Designing a minibinder against a phage tail protein

The target is a phage tail protein, possibly a single domain of it: MASQNPIKSKFVKSQGTRLNVSTTATQDPGDADLEFADLSVTIKQPQFQGGQSDEIETTTLASDAKEFTTGLADNGTFSMSGNWKADDTAQTVLRKARDDGLARAFHVTFKDSTTTEFLGLVTQFTWDAAPNSTVNGTFNVRITGAVKFGVPTGGA

The starting binder is: SLEERVEIMKRLMRRLLELLEENGDDDFLVGFFADQVIRWFERNPDKVTEEKLKRIIKKRQPALEKKAKKYKDDPEFQELFKEIQ

The predicted pose of the binder on its target:
């Protein structure tokens, strides 16, 4: 008997993840009149490392245990690796973003239509060429401002 | 009114997303901007102006016209597309 249905794990597959970067600088990552370029055709592995808050110890002589409050938030980083393609529109956007130092909007959309969106400063790009392989590229992004996590808008 | 036009735009974007899925249309960037428009209006009601709505419509108009031709037989999309003009 399928006795008690076990608690099923919840997941989303990485296949079908879409990745977009705004073609122009912005201060609003969700701005409805931004244009985006599609990074999904070259990037193999996006990696989001969300931020953490500093801890400020407030322990006093009267405390029975260490006491803390939170300080400044660190908004984290976003890195991408994949096929280096110098004439790709989205990769050209990333290189221009590193050169001008101005934030772009980044949108990650998973197969279940959930999203992660934020402003990012492109801080580094590199490539390497190895025998019997495509040229690999890496782009590093520093997140600035809040990260917004979205749910699907379709379906009434 | 501005609020009425915003609702029409949101309904248009939602119907567009449904049509893309129903027809297997893999025009990913169109689906992306439709979702973005809906989310922006929902998250930013205090920033909505007639000027902002006009800019969004103008920027998206070429793609919307293309899809209006493709989905000519969908009466809901056609009516919403006409109303937002």
């Amino acid at each position: 008997m399928a006795s008690q249905n076990p608690i099923k794990s919840k997941f989303v597959k990485s296949q079908g993840t879409r990745l977009n970067v705004s073609t122009t600088a912005t201060q609003d990552p969700g701005d409805a009149d931004l244009e985006f370029a599609d990074l999904s055709v070259t990037i193999k592995q996006p990696q989001f490392q969300g931020g953490q808050s500093d801890e400020i110890e407030t322990t006093t002589l009267a405390s029975d245990a260490k006491e803390f409050t939170t300080g400044l938030a660190d908004n984290g980083t976003f890195s991408m690796s994949g096929n280096w393609k110098a004439d790709d529109t989205a990769q050209t956007v990333l290189r221009k973003a590193r050169d001008d130092g101005l934030a772009r909007a980044f949108h990650v959309t998973f197969k279940d239509s959930t999203t992660t969106e934020f402003l990012g400063l492109v801080t580094q790009f590199t490539w390497d060429a190895a025998p019997n392989s495509t040229v690999n590229g890496t782009f590093n992004v520093r997140i600035t401002g809040a990260v917004k996590f979205g749910v699907p808008t379709g379906g009434a | 009114s501005l609020e009425e036009r915003v609702e029409i735009m949101k309904r248009l974007m939602r119907r567009l997303l449904e049509l893309l899925e129903e027809n297997g249309d893999d025009d990913f960037l169109v689906g992306f901007f439709a979702d973005q428009v809906i989310r922006w209006f929902e998250r930013n009601p205090d920033k909505v102006t007639e000027e902002k709505l006009k800019r969004i419509i103008k920027k998206r108009q070429p793609a919307l016209e293309k899809k209006a031709k493709k989905y000519k037989d969908d009466p809901e999309f056609q009516e919403l597309f006409k109303e937002i003009q």

All structures here are computed, so read every effect on binding as a prediction, not a measurement.

Problem. Is the design with threonine in place of the binder's Phe32 predicted to bind the target worse?

Solution. No, about equally. This helix 2 position still rests against the target's Phe36 and His107, and threonine adds a hydrogen bond to Asn20, perhaps compensating for its smaller surface. The starting design remains the incumbent.

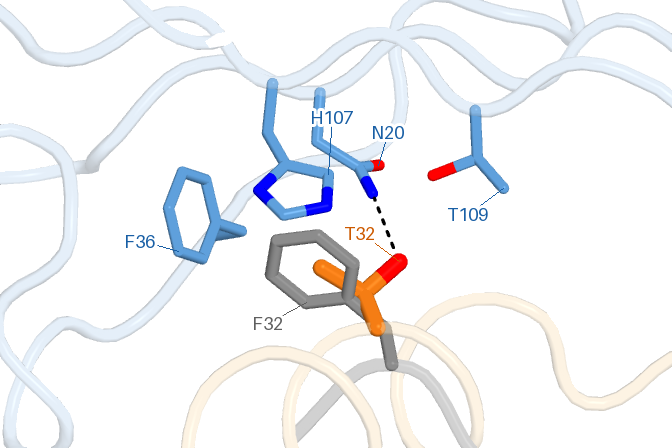
Threonine in place of Phe32 near the target's Asn20, Phe36 and His107, with the old side chain gray, the new one orange and target residues blue. Here and below, any dashes link polar atoms that lie close in one sampled model; the text follows the consensus of the predictions, so the two can differ.

Problem. Is predicted binding preserved, improved or reduced with histidine in place of the binder's Lys52?

Solution. Greatly reduced, and the model cannot place the binder reliably. Lys52, in helix 3, forms salt bridges with the target's Asp31 and Asp33. Histidine, shorter and mostly neutral, probably cannot serve this acidic loop. The incumbent stays.

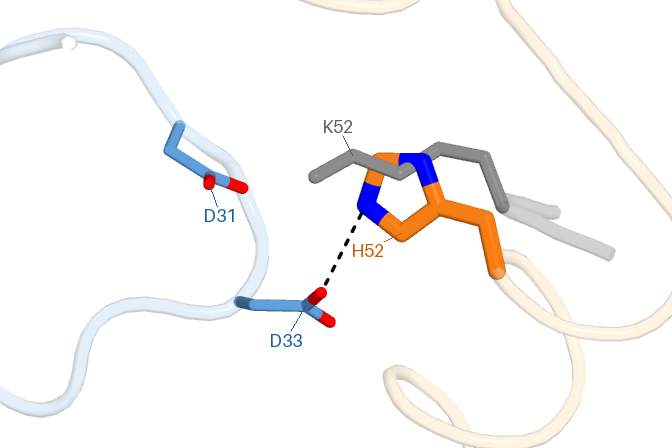
Histidine in place of Lys52, with the target's Asp31 and Asp33.

Problem. Can tyrosines in place of the binder's Arg39 and Arg60 be regarded as beneficial for predicted binding?

Solution. No, they are strongly detrimental, leaving no dependable docking. Both arginines donate hydrogen bonds to the target's backbone, Arg39 at Val151 and Arg60 at Ala32 and Leu34. Stiff rings may be unable to reproduce these, though either change could be responsible. Neither is kept.

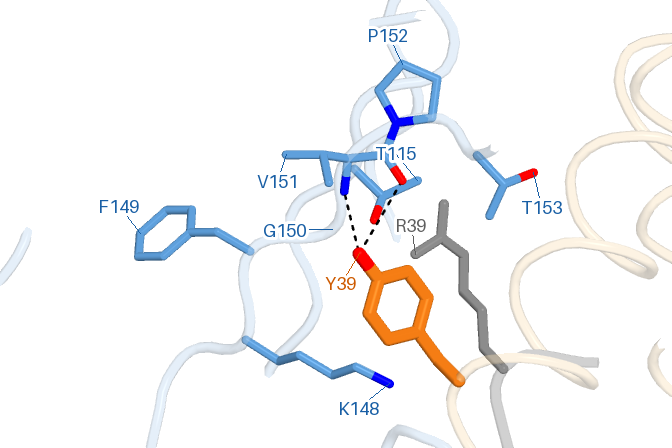
Tyrosine in place of Arg39, with the target's Val151, Pro152 and Thr153.

Problem. Do histidine in place of the binder's Phe28 and alanine in place of Lys59 help or hurt predicted binding?

Solution. They help. Histidine lies against the target's Arg18, as phenylalanine did. Alanine, in helix 3, still touches the target's Asp33 but no longer Glu35. Elsewhere, the binder's Phe32 reaches the target's Asn20, while its Asp35 loses a hydrogen bond to Thr153. These contacts do not clearly explain the gain. This design becomes the incumbent.

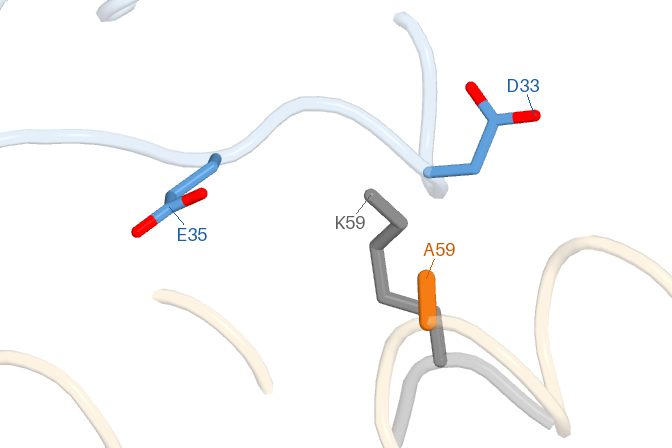
Alanine in place of Lys59, with the target's Asp33 and Glu35.

Problem. Is the design with lysine in place of the binder's Leu17 and valine in place of Asp35 expected to bind worse?

Solution. No, better. Position 17, in helix 1, has no lasting contact either way. Val35 grazes the target's Thr153, where aspartate had no stable partner, and the binder's Arg39 gains a hydrogen bond to the target's Thr115. A more positive binder may suit this acidic surface, but the two changes share the credit. Both carry forward.

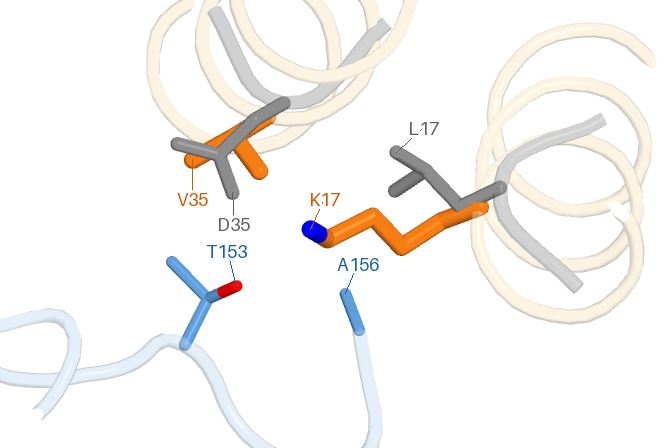
Valine in place of Asp35 and lysine in place of Leu17, with the target's Thr153 and Ala156.

Problem. Is modelled binding preserved, improved or reduced with glutamate in place of the binder's Leu29 and tyrosine in place of Phe32?

Solution. Reduced. Glu29 trades leucine's contact with the target's Phe36 for a salt bridge to Arg18 and a hydrogen bond to Asn20, but sits near the negative Asp38. Tyr32 hydrogen-bonds to the target's His107 and Glu117 and leaves Phe36. The binder shifts, and its Gln36 and Arg39 lose their hydrogen bonds. The new polar contacts apparently do not repay these losses, and the incumbent stays.

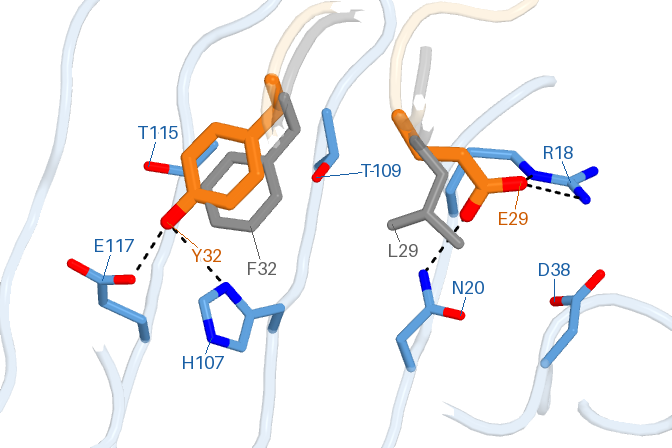
Tyrosine in place of Phe32 and glutamate in place of Leu29, with the old binder overlaid on the new pose near the target's Arg18, Asp38, His107 and Glu117.

Problem. Can histidine in place of the binder's Phe33 be regarded as beneficial for predicted engagement of the target?

Solution. Yes, it is beneficial. Phenylalanine had no consistent partner. Histidine nestles against the target's Glu35 and Phe36 and hydrogen-bonds to the backbone of Phe36. Its ring nitrogens allow a bond that phenylalanine cannot make, which likely explains the gain. This design is the new incumbent.

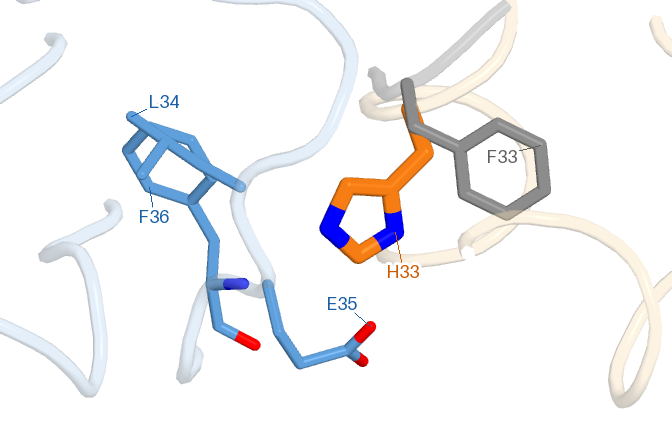
Histidine in place of Phe33, with the target's Leu34, Glu35 and Phe36.

Problem. Do leucine in place of the binder's Trp40 and tyrosine in place of Lys52 help or hurt computed binding?

Solution. They hurt. Tryptophan covers the target's Asp31 and Ala32, whereas leucine reaches only Ala32. Tyr52 hydrogen-bonds to the same loop but gives up both salt bridges. Lost surface, lost charge or both could account for the decline. Neither change is kept.

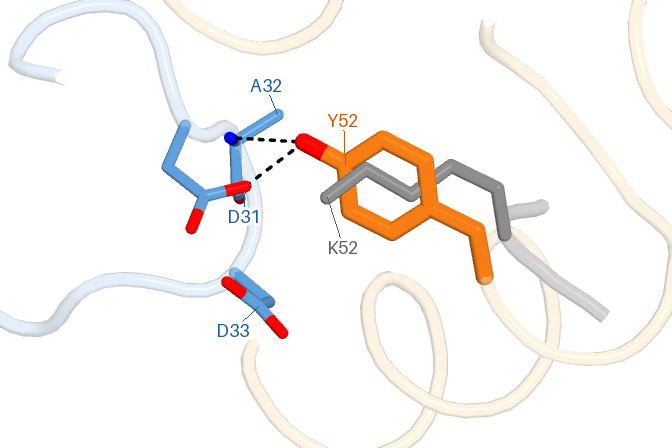
Tyrosine in place of Lys52, with the target's Asp31, Ala32 and Asp33.

Problem. Is the design with arginine in place of the binder's Gln36 predicted to bind worse?

Solution. Yes, worse. Glutamine hydrogen-bonds to the target's His107. Arginine instead bonds to the target's backbone at Asp31, Ala32 and Leu34, while the binder's His33 and Arg60 lose their own backbone bonds. The longer side chain seems to compete with its neighbors. The incumbent stands.

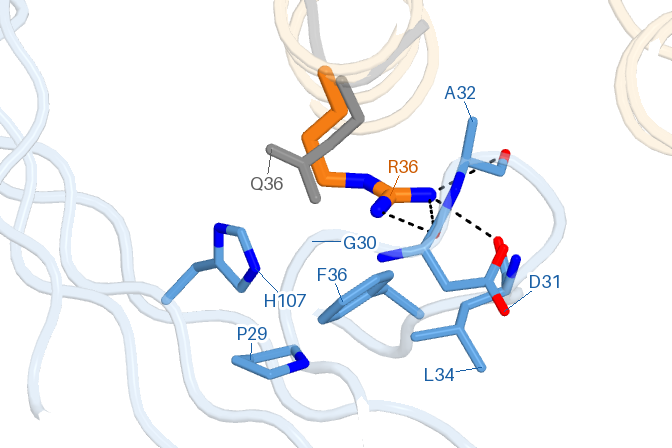
Arginine in place of Gln36, with the target's Asp31, Ala32, Leu34 and His107.

Problem. Is predicted binding preserved, improved or reduced with serine in place of the binder's Phe32 and asparagine in place of Arg60?

Solution. Sharply reduced. Serine only brushes the target's Asn20 and Thr109, leaving Phe36 and His107. Asparagine loses arginine's salt bridge to the target's Glu35 and backbone bond to Leu34. Both replacements may be too short, though their effects cannot be separated. The incumbent stays.

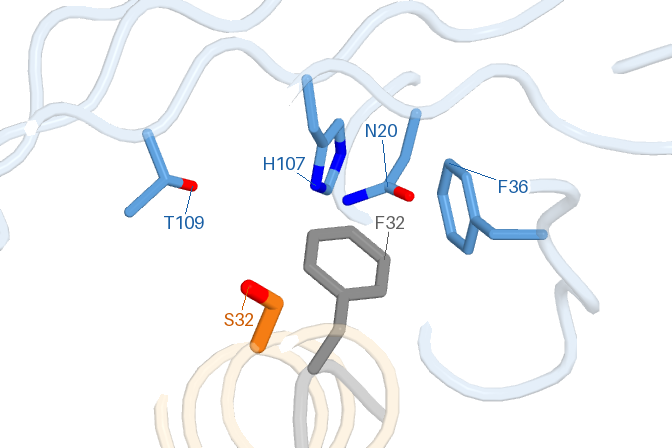
Serine in place of Phe32, with the target's Asn20, Phe36, His107 and Thr109.

Problem. Can tryptophan in place of the binder's Leu29 and lysine in place of Ile56 be regarded as beneficial for modelled binding?

Solution. No, they are severely detrimental, and no trustworthy complex emerges. Leu29 lies along the target's Phe36, Ala37 and Asp38, and Ile56 sits against Ala32. Extra bulk at the first site or a charge at the second may spoil these nonpolar contacts. Both changes are dropped.

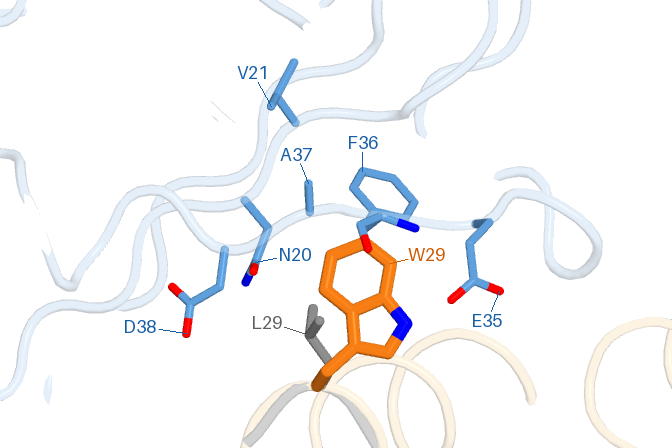
Tryptophan in place of Leu29, overlaid on the earlier pose beside the target's Phe36, Ala37 and Asp38.

Problem. Does glutamate in place of the binder's Leu29, on its own, help or hurt predicted binding?

Solution. It hurts badly. Leucine's contacts with the target's strand disappear, and the new carboxylate lands near the target's Glu35. As in the earlier Glu29 design, a nonpolar contact gives way to probable charge repulsion. The incumbent stands.

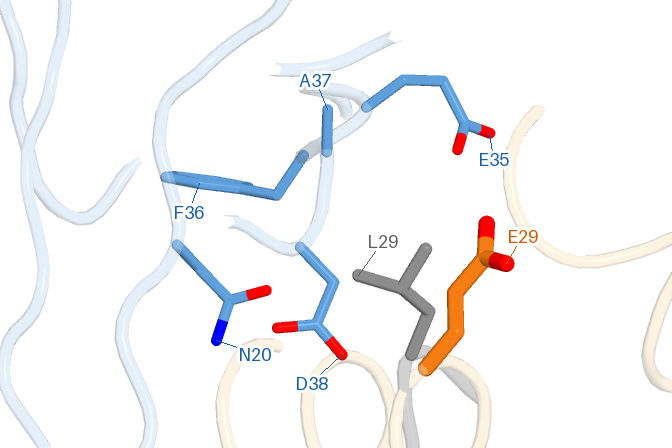
Glutamate in place of Leu29, with the target's Glu35, Phe36, Ala37 and Asp38.

Problem. Is the design with alanine in place of the binder's Phe32 and phenylalanine in place of Gln36 expected to bind worse?

Solution. Yes, much worse. Alanine holds no lasting contact. The new ring meets the target's Phe36 and His107 but cannot make glutamine's hydrogen bond. Moving the ring one turn along the helix apparently does not replace the original pair. Neither change is kept.

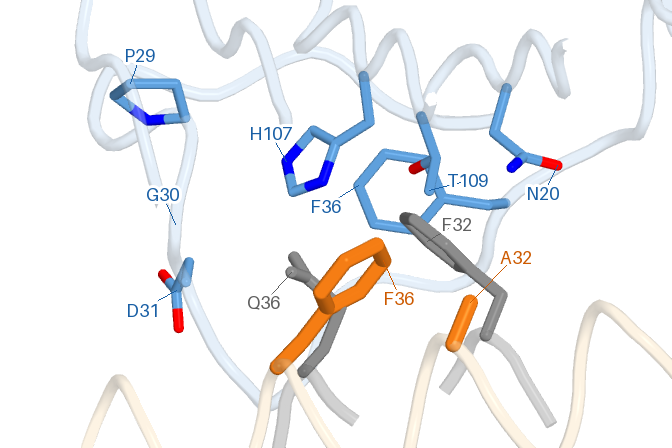
Phenylalanine in place of Gln36 and alanine in place of Phe32, with the target's Asn20, Phe36 and His107.

Problem. Is computed binding preserved, improved or reduced with isoleucine in place of the binder's Trp40 and lysine in place of Arg55?

Solution. Greatly reduced. Isoleucine keeps the target's Ala32 but loses Asp31. Lysine, though still positive, loses the salt bridge to Asp33. The binder's Gln36, Arg39 and Arg60 also lose hydrogen bonds, suggesting that the pair loosens the wider interface. The incumbent stays.

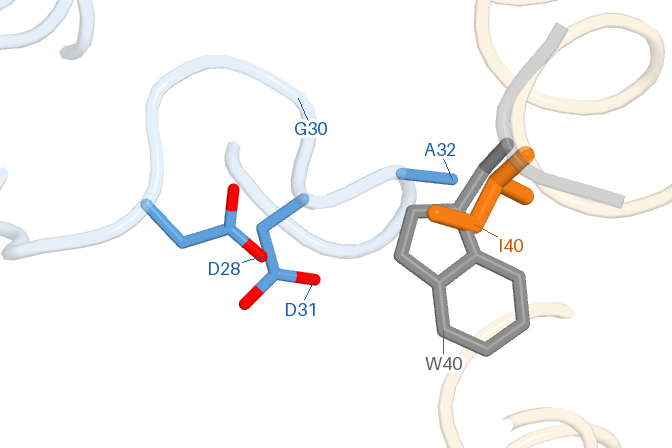
Isoleucine in place of Trp40, with the target's Asp31 and Ala32.

Problem. Can leucine in place of the binder's Arg43 and arginine in place of Lys52 be regarded as beneficial for predicted binding?

Solution. No, they are detrimental. Leucine removes a like charge near the target's Lys148, but also the salt bridge to Glu117. Arg52 pairs with the target's Asp31 alone, where lysine also reached Asp33. Either lost bridge could matter, and neither change carries forward.

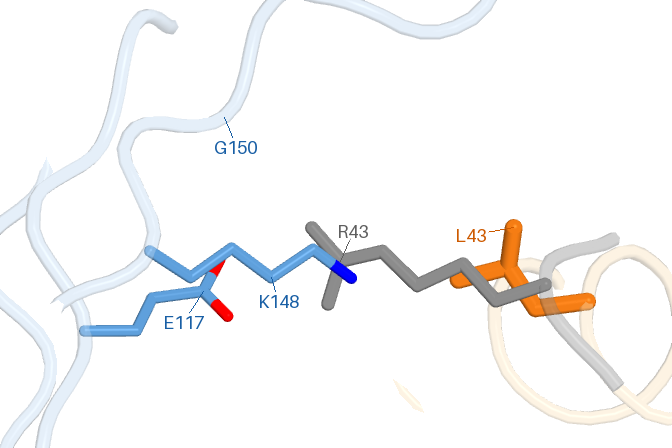
Leucine in place of Arg43, with the target's Glu117 and Lys148.

The best design carries Lys17, His28, His33, Val35 and Ala59. It has a confidently modelled interface and is predicted to bind far better than the start: SLEERVEIMKRLMRRLKELLEENGDDDHLVGFHAVQVIRWFERNPDKVTEEKLKRIIKARQPALEKKAKKYKDDPEFQELFKEIQ

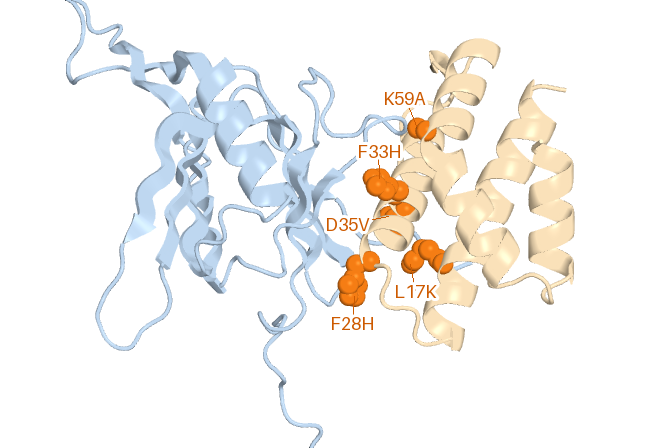
The final complex, with the target pale blue, the binder pale orange and the side chains that differ from the start as orange spheres.

Along helix 2, the predictions favor nonpolar Leu29 against the target's Phe36 to Asp38, and Phe32 against its Phe36 and His107, although threonine served about equally there in the starting design. Beside these, they favor modestly sized hydrogen-bonding residues: His33 for the target's backbone and Gln36 for His107.

At the target's acidic loop from Asp31 to Glu35, they favor positive side chains, namely Lys52, Arg55 and Arg60, with Trp40 and Ile56 providing cover over Ala32. The binder's Arg39 and Arg43 pair with the target's Glu117, and Arg39 also holds the backbone of Val151. Many of these positions were changed only in pairs, so their individual worth is uncertain.

The predictions disfavor a negative charge at binder position 29, arginine at 36, histidine at 52, and designs that shrink Trp40 or gain new hydrogen bonds at the cost of established salt bridges and nonpolar contacts.